Designing a minibinder against a DUF427 domain-containing protein

The target was a DUF427 domain-containing protein from Actinomycetota.

Target sequence: MSNTIELKTHEGLVKVLIGAVVIAESESAIQLLEGNLPACFYFPPGDVSSDLLTASTAVTHCPYKGNARYWHVTVDGVTHEDIVWAYDSPILSVSPIAGYMSFYNNRVQVVGLSK

Starting binder sequence: SKELEKEKEELKKEIEEFFKLFSKFKDFSPEKRQKLIKFYAEGAKRVLKYKYEEVKEKVEKSEDKEEGEKILKEVEEIIEEALKRIEEIEKENQ

A model of the two together, with the target as the first chain:
Amino acid sequence: MSNTIELKTHEGLVKVLIGAVVIAESESAIQLLEGNLPACFYFPPGDVSSDLLTASTAVTHCPYKGNARYWHVTVDGVTHEDIVWAYDSPILSVSPIAGYMSFYNNRVQVVGLSK
Amino acid sequence: SKELEKEKEELKKEIEEFFKLFSKFKDFSPEKRQKLIKFYAEGAKRVLKYKYEEVKEKVEKSEDKEEGEKILKEVEEIIEEALKRIEEIEKENQ
Repeated sequence: MSNTIELKTHEGLVKVLIGAVVIAESESAIQLLEGNLPACFYFPPGDVSSDLLTASTAVTHCPYKGNARYWHVTVDGVTHEDIVWAYDSPILSVSPIAGYMSFYNNRVQVVGLSK
Repeated sequence: SKELEKEKEELKKEIEEFFKLFSKFKDFSPEKRQKLIKFYAEGAKRVLKYKYEEVKEKVEKSEDKEEGEKILKEVEEIIEEALKRIEEIEKENQ
């Protein structure tokens, strides 16, 4: 079985929402594909609403992507714990996502404007 | 010290594998090759700078600062050489 990770730039605008609140919006999102797993989208940190984020103490580890650090998101007085993560020091072949933020697809709404 | 030396050796191997990735781009059109080189080069620069700071912090906390500083200097040289090589590849494919 291949453990291949593919990175592709996403063409078009992608938004991430909780309820009616946009928490990320980017034309520069990176799509990460790993085997048969659902795609994950990684967003430049400048395209994420940092005023809604609070740093978490949670840490997880991936052999290829390194340590993930996490954030909570607070929207309309509700805190969504550990819903954002980022890898700062992935292996170099995965380096384009270094520092980019991703979200759990089953806890947010992800909307593309085209295609 | 043993951990720092191991991290240095792992970094060297990771850099070697990374440049093998660039050699695969030669089979693409010039336009696609340029975009992929830029994409991976930008990421690699961020990771290499981050790794330098991680090693530096570990050396600052190490019990044997003289040995740690020696390893840090070796890591710095490895990273500088990799960054120069990345920039050369970028120039060759503009």

All structures and changes in binding described here were computed, and none was measured.

With Phe39→Met, Ala44→Gln and Val47→Gly, all in its second helix, the binder was predicted to bind much less tightly than the starting design. Met39 kept target Leu7 and Pro96 but lost Thr9 and Ile30. Gln44 traded a backbone hydrogen bond to target Ser95 for contact with Leu92, and Gly47 gave up valine's packing against target Pro90, Leu92 and Ser95. The start remained the running best.

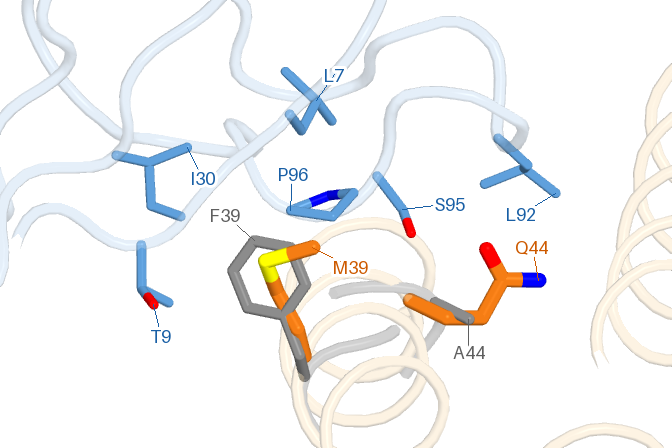
Phe39→Met and Ala44→Gln near target Leu7, Leu92, Ser95 and Pro96, with old side chains gray, new ones orange and target residues blue. These views use one predicted model apiece and draw its polar contacts as dashes; the text goes by what most predictions agree on, which may be fewer bonds.

The predicted outcome for Phe39→Met, Gly43→Asp and Lys73→Glu was a large loss. Met39 kept phenylalanine's partners this time, and position 73 lay off the interface. Asp43 pressed against target Ser95 and Pro96, which glycine had only grazed, and binder Ala44 and Arg46 lost hydrogen bonds to those residues. A carboxylate may have crowded this close approach.

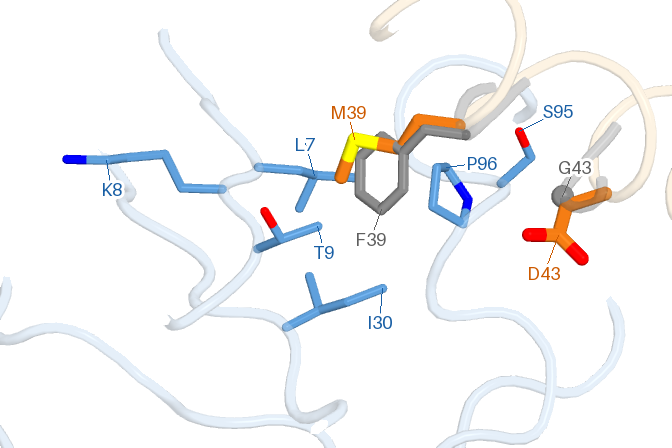
Phe39→Met and Gly43→Asp near target Thr9, Ile30, Ser95 and Pro96.

Arg33→Lys with Val47→Ala was favorable for predicted binding and became the running best. Position 33 had no lasting target contact. Ala47 retained target Pro90, released Leu92 and Ser95, and formed a backbone hydrogen bond to Ser89. Binder Arg46 also reached target Tyr100, although Glu14 lost its hold on the target. The smaller side chain plausibly let the helix settle better.

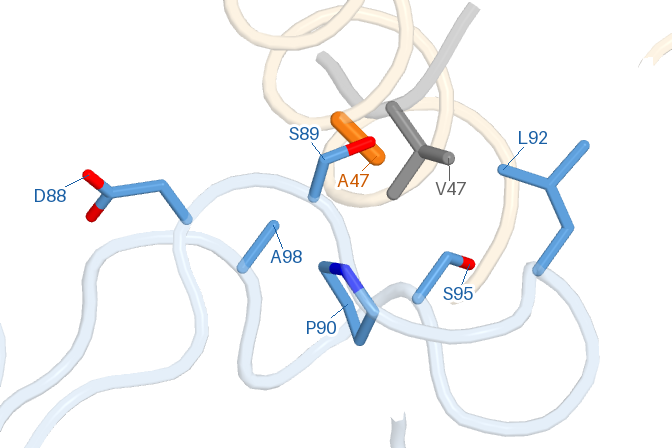
Val47→Ala near target Ser89, Pro90, Leu92 and Ser95.

With Glu14→Gln and Ile15→Phe in the first helix, the modelled binder held the target about as tightly as the running best. Gln14 lay against target Ile91 and Leu92 and hydrogen-bonded to the Leu92 backbone, while Phe15 also met Leu92. These added contacts brought no clear benefit, and the pair was not kept.

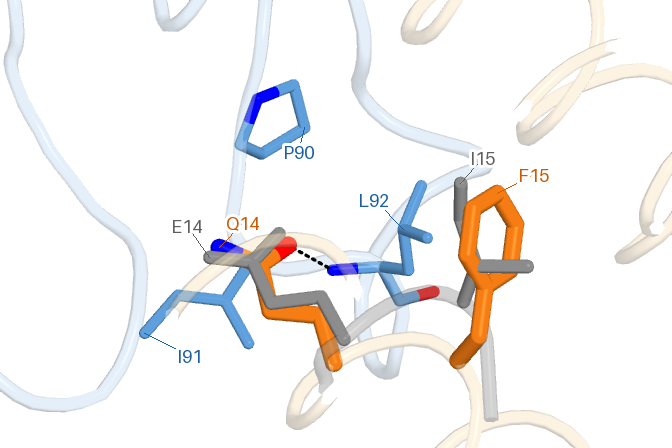
Glu14→Gln and Ile15→Phe near target Pro90, Ile91 and Leu92.

For Glu14→Gln, Ile15→Val and Phe39→Leu, the computed outcome was a gain, and all three were carried forward. Gln14 made the same contacts as in the previous variant, while Val15 only skimmed target Leu92. Leu39 let go of target Leu7 but still covered Thr9, Ile30 and Pro96, so this largely nonpolar patch apparently needed no aromatic ring. Binder Tyr50 gained a hydrogen bond to target Asp88. No single mutation could be credited.

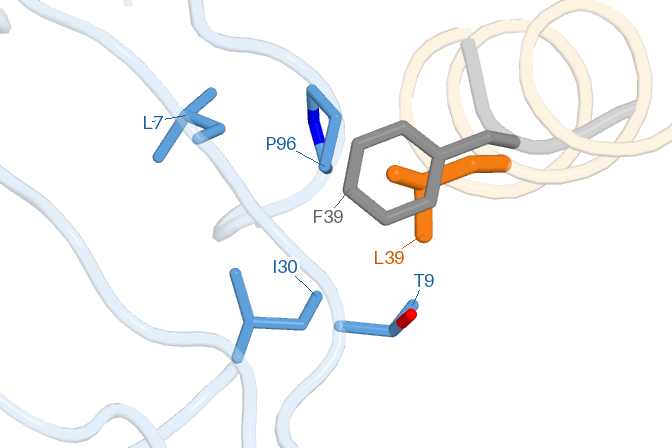
Phe39→Leu near target Leu7, Thr9, Ile30 and Pro96.

Gln14→Ala with Ala44→Asp was unfavorable for predicted binding. Ala14 was too short to keep glutamine's packing and hydrogen bond at target Ile91 and Leu92. Asp44 bonded to target Ser95, but binder Ala47 and Tyr50 lost their bonds to target Ser89 and Asp88.

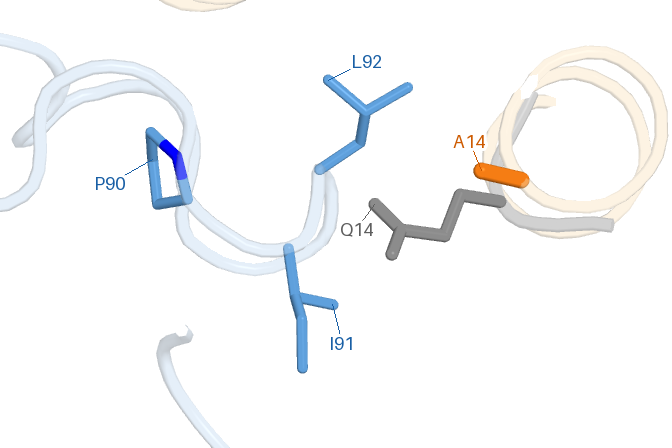
Gln14→Ala near target Pro90, Ile91 and Leu92.

With Gln14→Lys and Tyr50→Leu, the binder was expected to bind far less tightly. Lys14 merely brushed target Ile91 and Leu92. Leu50 still touched target Asp88 but lost Ser89, and its hydrocarbon side chain could not replace tyrosine's hydrogen bond. Either site could have contributed.

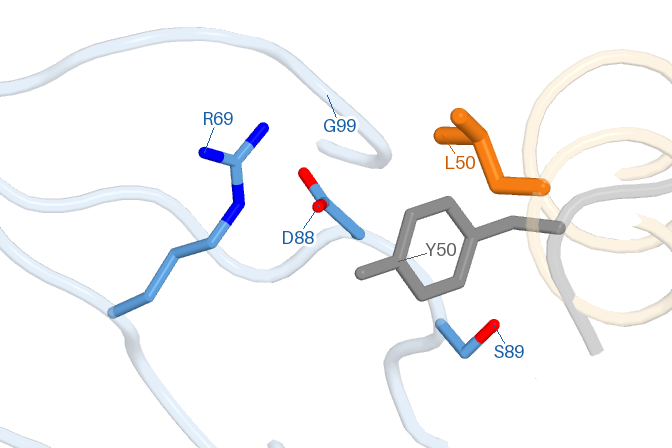
Tyr50→Leu near target Asp88 and Ser89.

The modelled outcome for Phe18→Ile, Arg46→Gln and Tyr50→Phe was a loss. Ile18 preserved contact with target Leu92. Arginine had donated hydrogen bonds to the backbone of target Pro96 and Ala98 while resting against Tyr100; of these, the shorter Gln46 reached only Ala98. Phe50 kept tyrosine's packing but lacked the hydroxyl that had bonded to target Asp88.

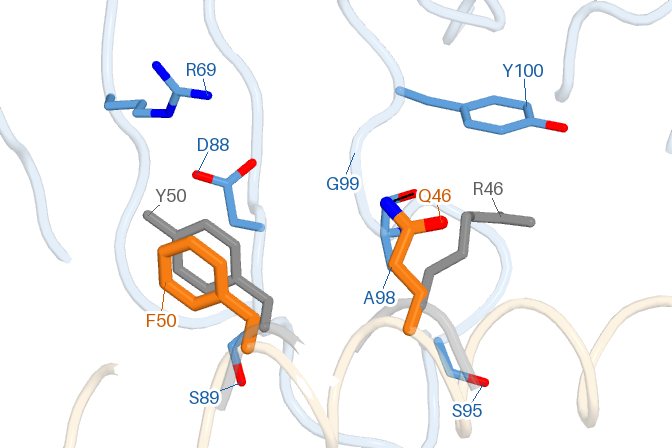
Arg46→Gln and Tyr50→Phe near target Asp88, Ser89, Ala98 and Tyr100.

Leu39→Ile with Leu48→Ile was neutral for predicted binding and was not adopted. Ile39 covered the same target residues as leucine, while Ile48 drew back from target Leu92. Binder Tyr50 lost its bond to target Asp88 here too, suggesting that this bond was not essential.

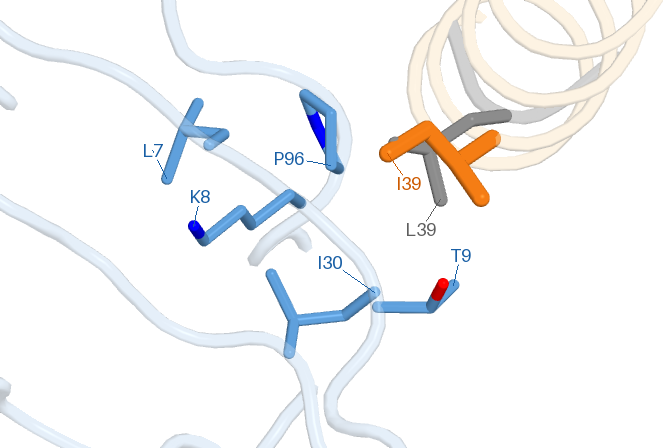
Leu39→Ile near target Thr9, Ile30 and Pro96.

With Val15→Ala and Tyr40→Thr, computed binding was much weaker. Position 15 stayed marginal to the interface. Thr40 preserved the backbone hydrogen bond to target Ser95 but lost contact with Pro96. Aromatic rings pack well against proline, so removing this one was a plausible cause, though the mutations were not separated.

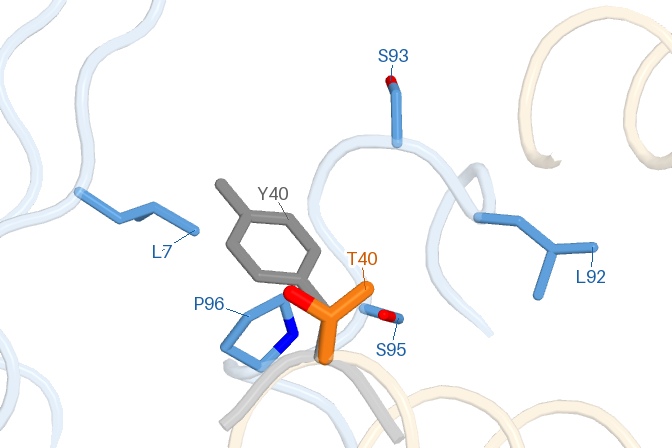
Tyr40→Thr near target Ser93, Ser95 and Pro96.

Against the running best, Leu21→Phe with Lys51→Arg gave a predicted loss. Phe21 made firmer contact with target Ser93, and Arg51 added hydrogen bonds to target Ser89, which lysine had simply leaned on. Meanwhile, binder Gln14 came away from target Ile91 and Leu92. The larger side chains may have shifted the binder, gaining locally at a cost elsewhere.

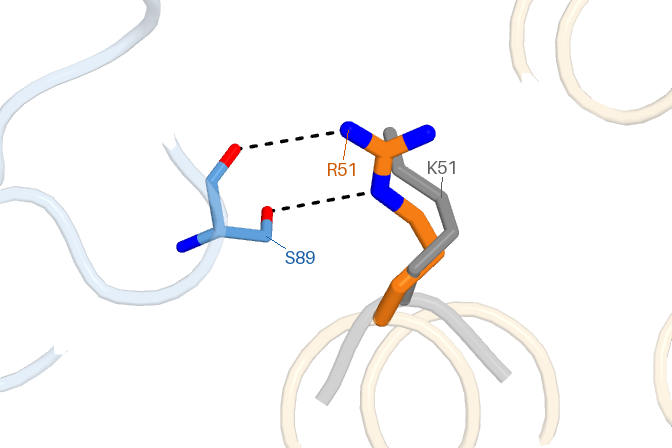
Lys51→Arg beside target Ser89.

Phe22→Leu with Tyr50→Asn was favorable for modelled binding and became the running best. Position 22 made no regular target contact. Asn50 stayed against target Asp88 and hydrogen-bonded to its backbone, suggesting that a compact amide suited this polar loop. Binder Ala47 exchanged its bond to target Ser89 for contact with Pro90, while binder Glu54 bonded to Ser89 and binder Leu21 met target Ser93.

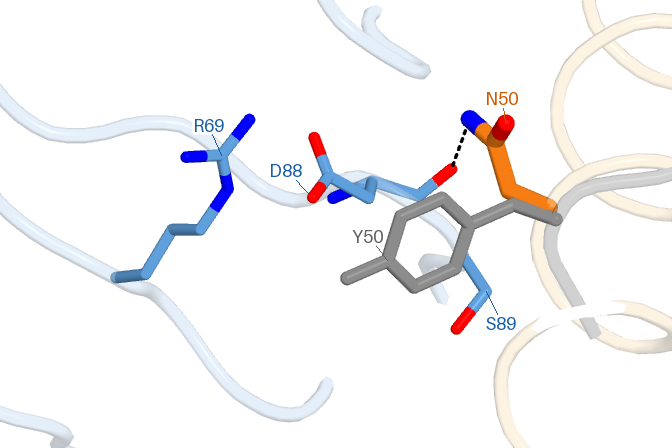
Tyr50→Asn near target Arg69, Asp88 and Ser89.

With Ala47→Glu and Lys51→Ser, the binder was predicted to bind less tightly. Glu47 touched target Ser89 and Ser95 as well as Pro90, while Ser51 fell short of Ser89. Binder Tyr40 and Arg46 lost hydrogen bonds to target Ser95 and Pro96, as though the larger, charged residue had nudged the helix out of place.

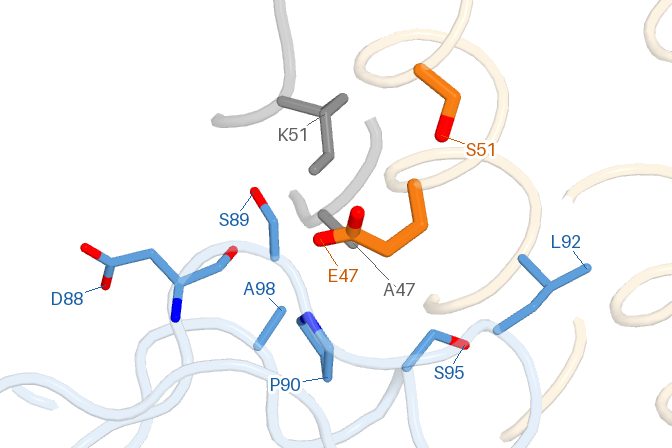
Ala47→Glu and Lys51→Ser near target Ser89, Pro90 and Ser95.

The computed outcome for Gln14→Glu, Gly43→Asp and Val75→Ile was a large loss. The variant could not be placed reliably on the target, so its contacts offered no explanation. Val75 had been away from the interface. Aspartate at 43 had now appeared in two heavy losses, hinting that there was little room beside target Ser95 and Pro96.

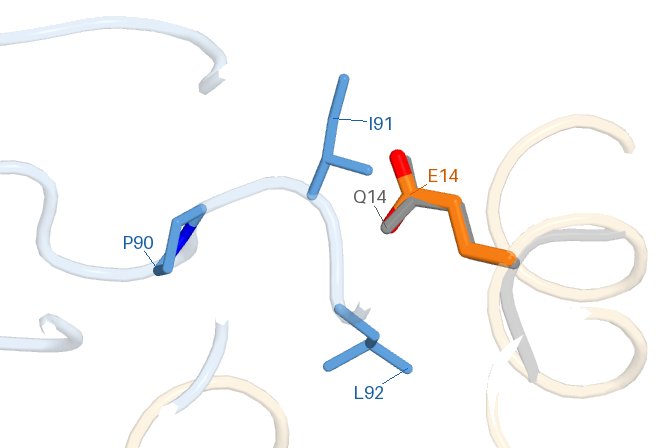
Gln14→Glu, laid onto the earlier design's pose, near target Pro90, Ile91 and Leu92.

Gln14→Ala with Ala47→Leu was strongly unfavorable for predicted binding. Ala14 again gave up glutamine's contacts. Leu47 spread across target Ser89, Pro90, Leu92, Ser95 and Ala98, but binder Arg46 lost target Pro96 and Tyr100, and Asn50 lost its bond to target Asp88. Leucine may have acted as a wedge, touching more while displacing its neighbors.

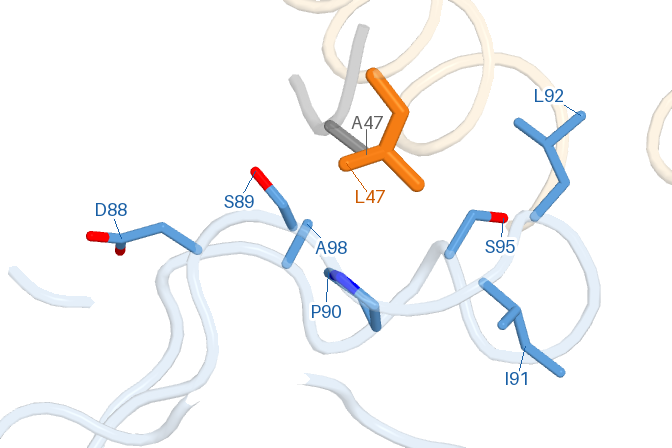
Ala47→Leu near target Ser89, Pro90, Leu92, Ser95 and Ala98.

With Tyr40→Phe and Arg46→Met, modelled binding weakened. Phe40 reproduced tyrosine's contacts with target Ser95 and Pro96. Met46 touched target Ala98 but lost Tyr100 and could not donate arginine's hydrogen bonds, making it the likelier source of the loss.

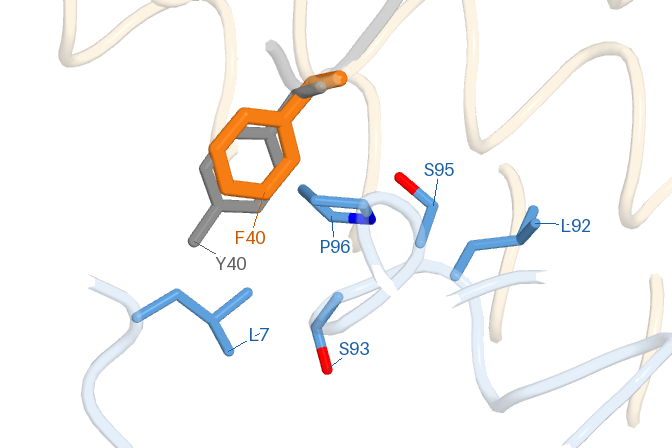
Tyr40→Phe near target Ser95 and Pro96.

For Gln14→Glu, Phe18→Leu and Leu48→Glu, the predicted outcome was a wash, leaving the running best in place. Glu14 matched glutamine's contacts, and both Leu18 and Glu48 still met target Leu92. This region seemed tolerant, and glutamate at 14 was probably not enough to explain the earlier unplaced variant.

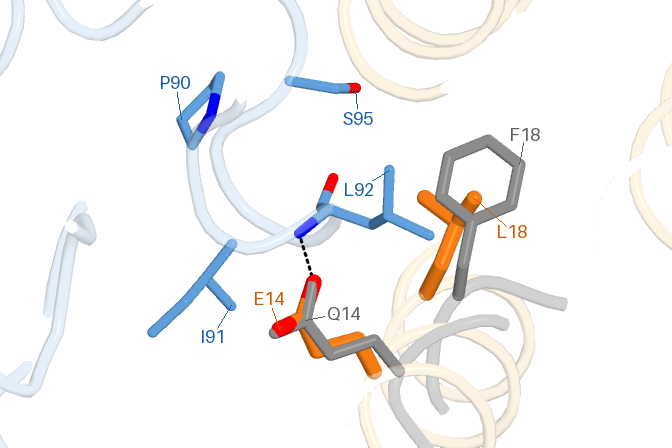
Gln14→Glu and Phe18→Leu near target Ile91 and Leu92.

Leu39→Met with Glu53→Asp was neutral for computed binding and was not kept. Met39 added target Leu7, Lys8 and Thr9 to leucine's Ile30 and Pro96, while position 53 stayed clear of the target. Methionine was tolerated here, so the early losses that included it more likely arose from the accompanying mutations.

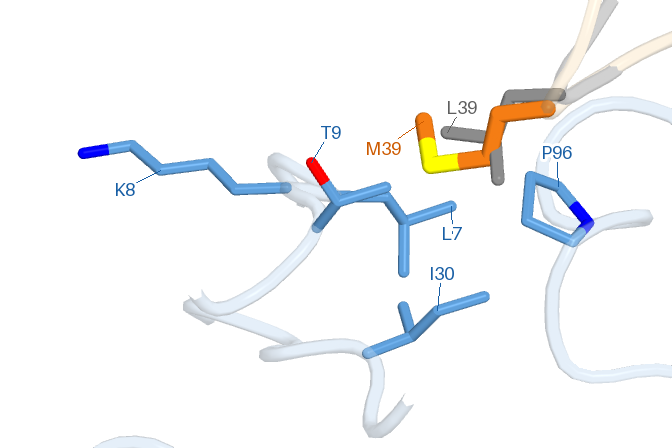
Leu39→Met near target Leu7, Lys8, Thr9, Ile30 and Pro96.

The best design overall carried Glu14→Gln, Ile15→Val, Phe22→Leu, Arg33→Lys, Phe39→Leu, Val47→Ala and Tyr50→Asn. It was predicted to bind far better than the start, with a confidently modelled interface.

Final binder sequence: SKELEKEKEELKKQVEEFFKLLSKFKDFSPEKKQKLIKLYAEGAKRALKNKYEEVKEKVEKSEDKEEGEKILKEVEEIIEEALKRIEEIEKENQ

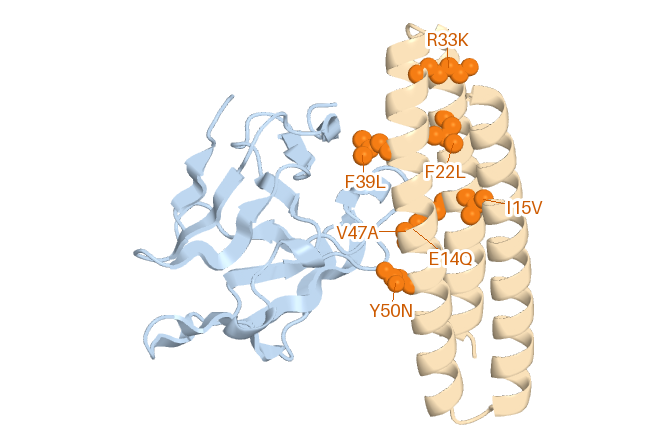
The final complex, with the target pale blue, the binder pale orange and side chains that differ from the start as orange spheres.

The predictions favored a binder whose second helix lay close against the target from Asp88 to Tyr100, with small residues at the closest approach: glycine at 43 and alanine at 44 and 47. Around these, they favored a hydrophobic side chain at 39 for target Ile30 and Pro96, an aromatic ring at 40 for Pro96, and arginine at 46 for the Pro96 and Ala98 backbone and Tyr100. Asparagine at 50, lysine at 51 and glutamate at 54 served target Asp88 and Ser89. On the first helix, glutamine or glutamate at 14 reached target Ile91 and Leu92, and leucine at 21 met Ser93. Binder positions 18 and 48, also against target Leu92, were more forgiving.

Because mutations came in groups, the warnings are inferences. The predictions disfavored variants with larger or acidic residues at 43, 44 or 47, glycine at 47, alanine or lysine at 14, threonine at 40, leucine or phenylalanine at 50, or replacements for Arg46 or Lys51. Extra contacts were of little use when they came at the expense of the surrounding hydrogen bonds.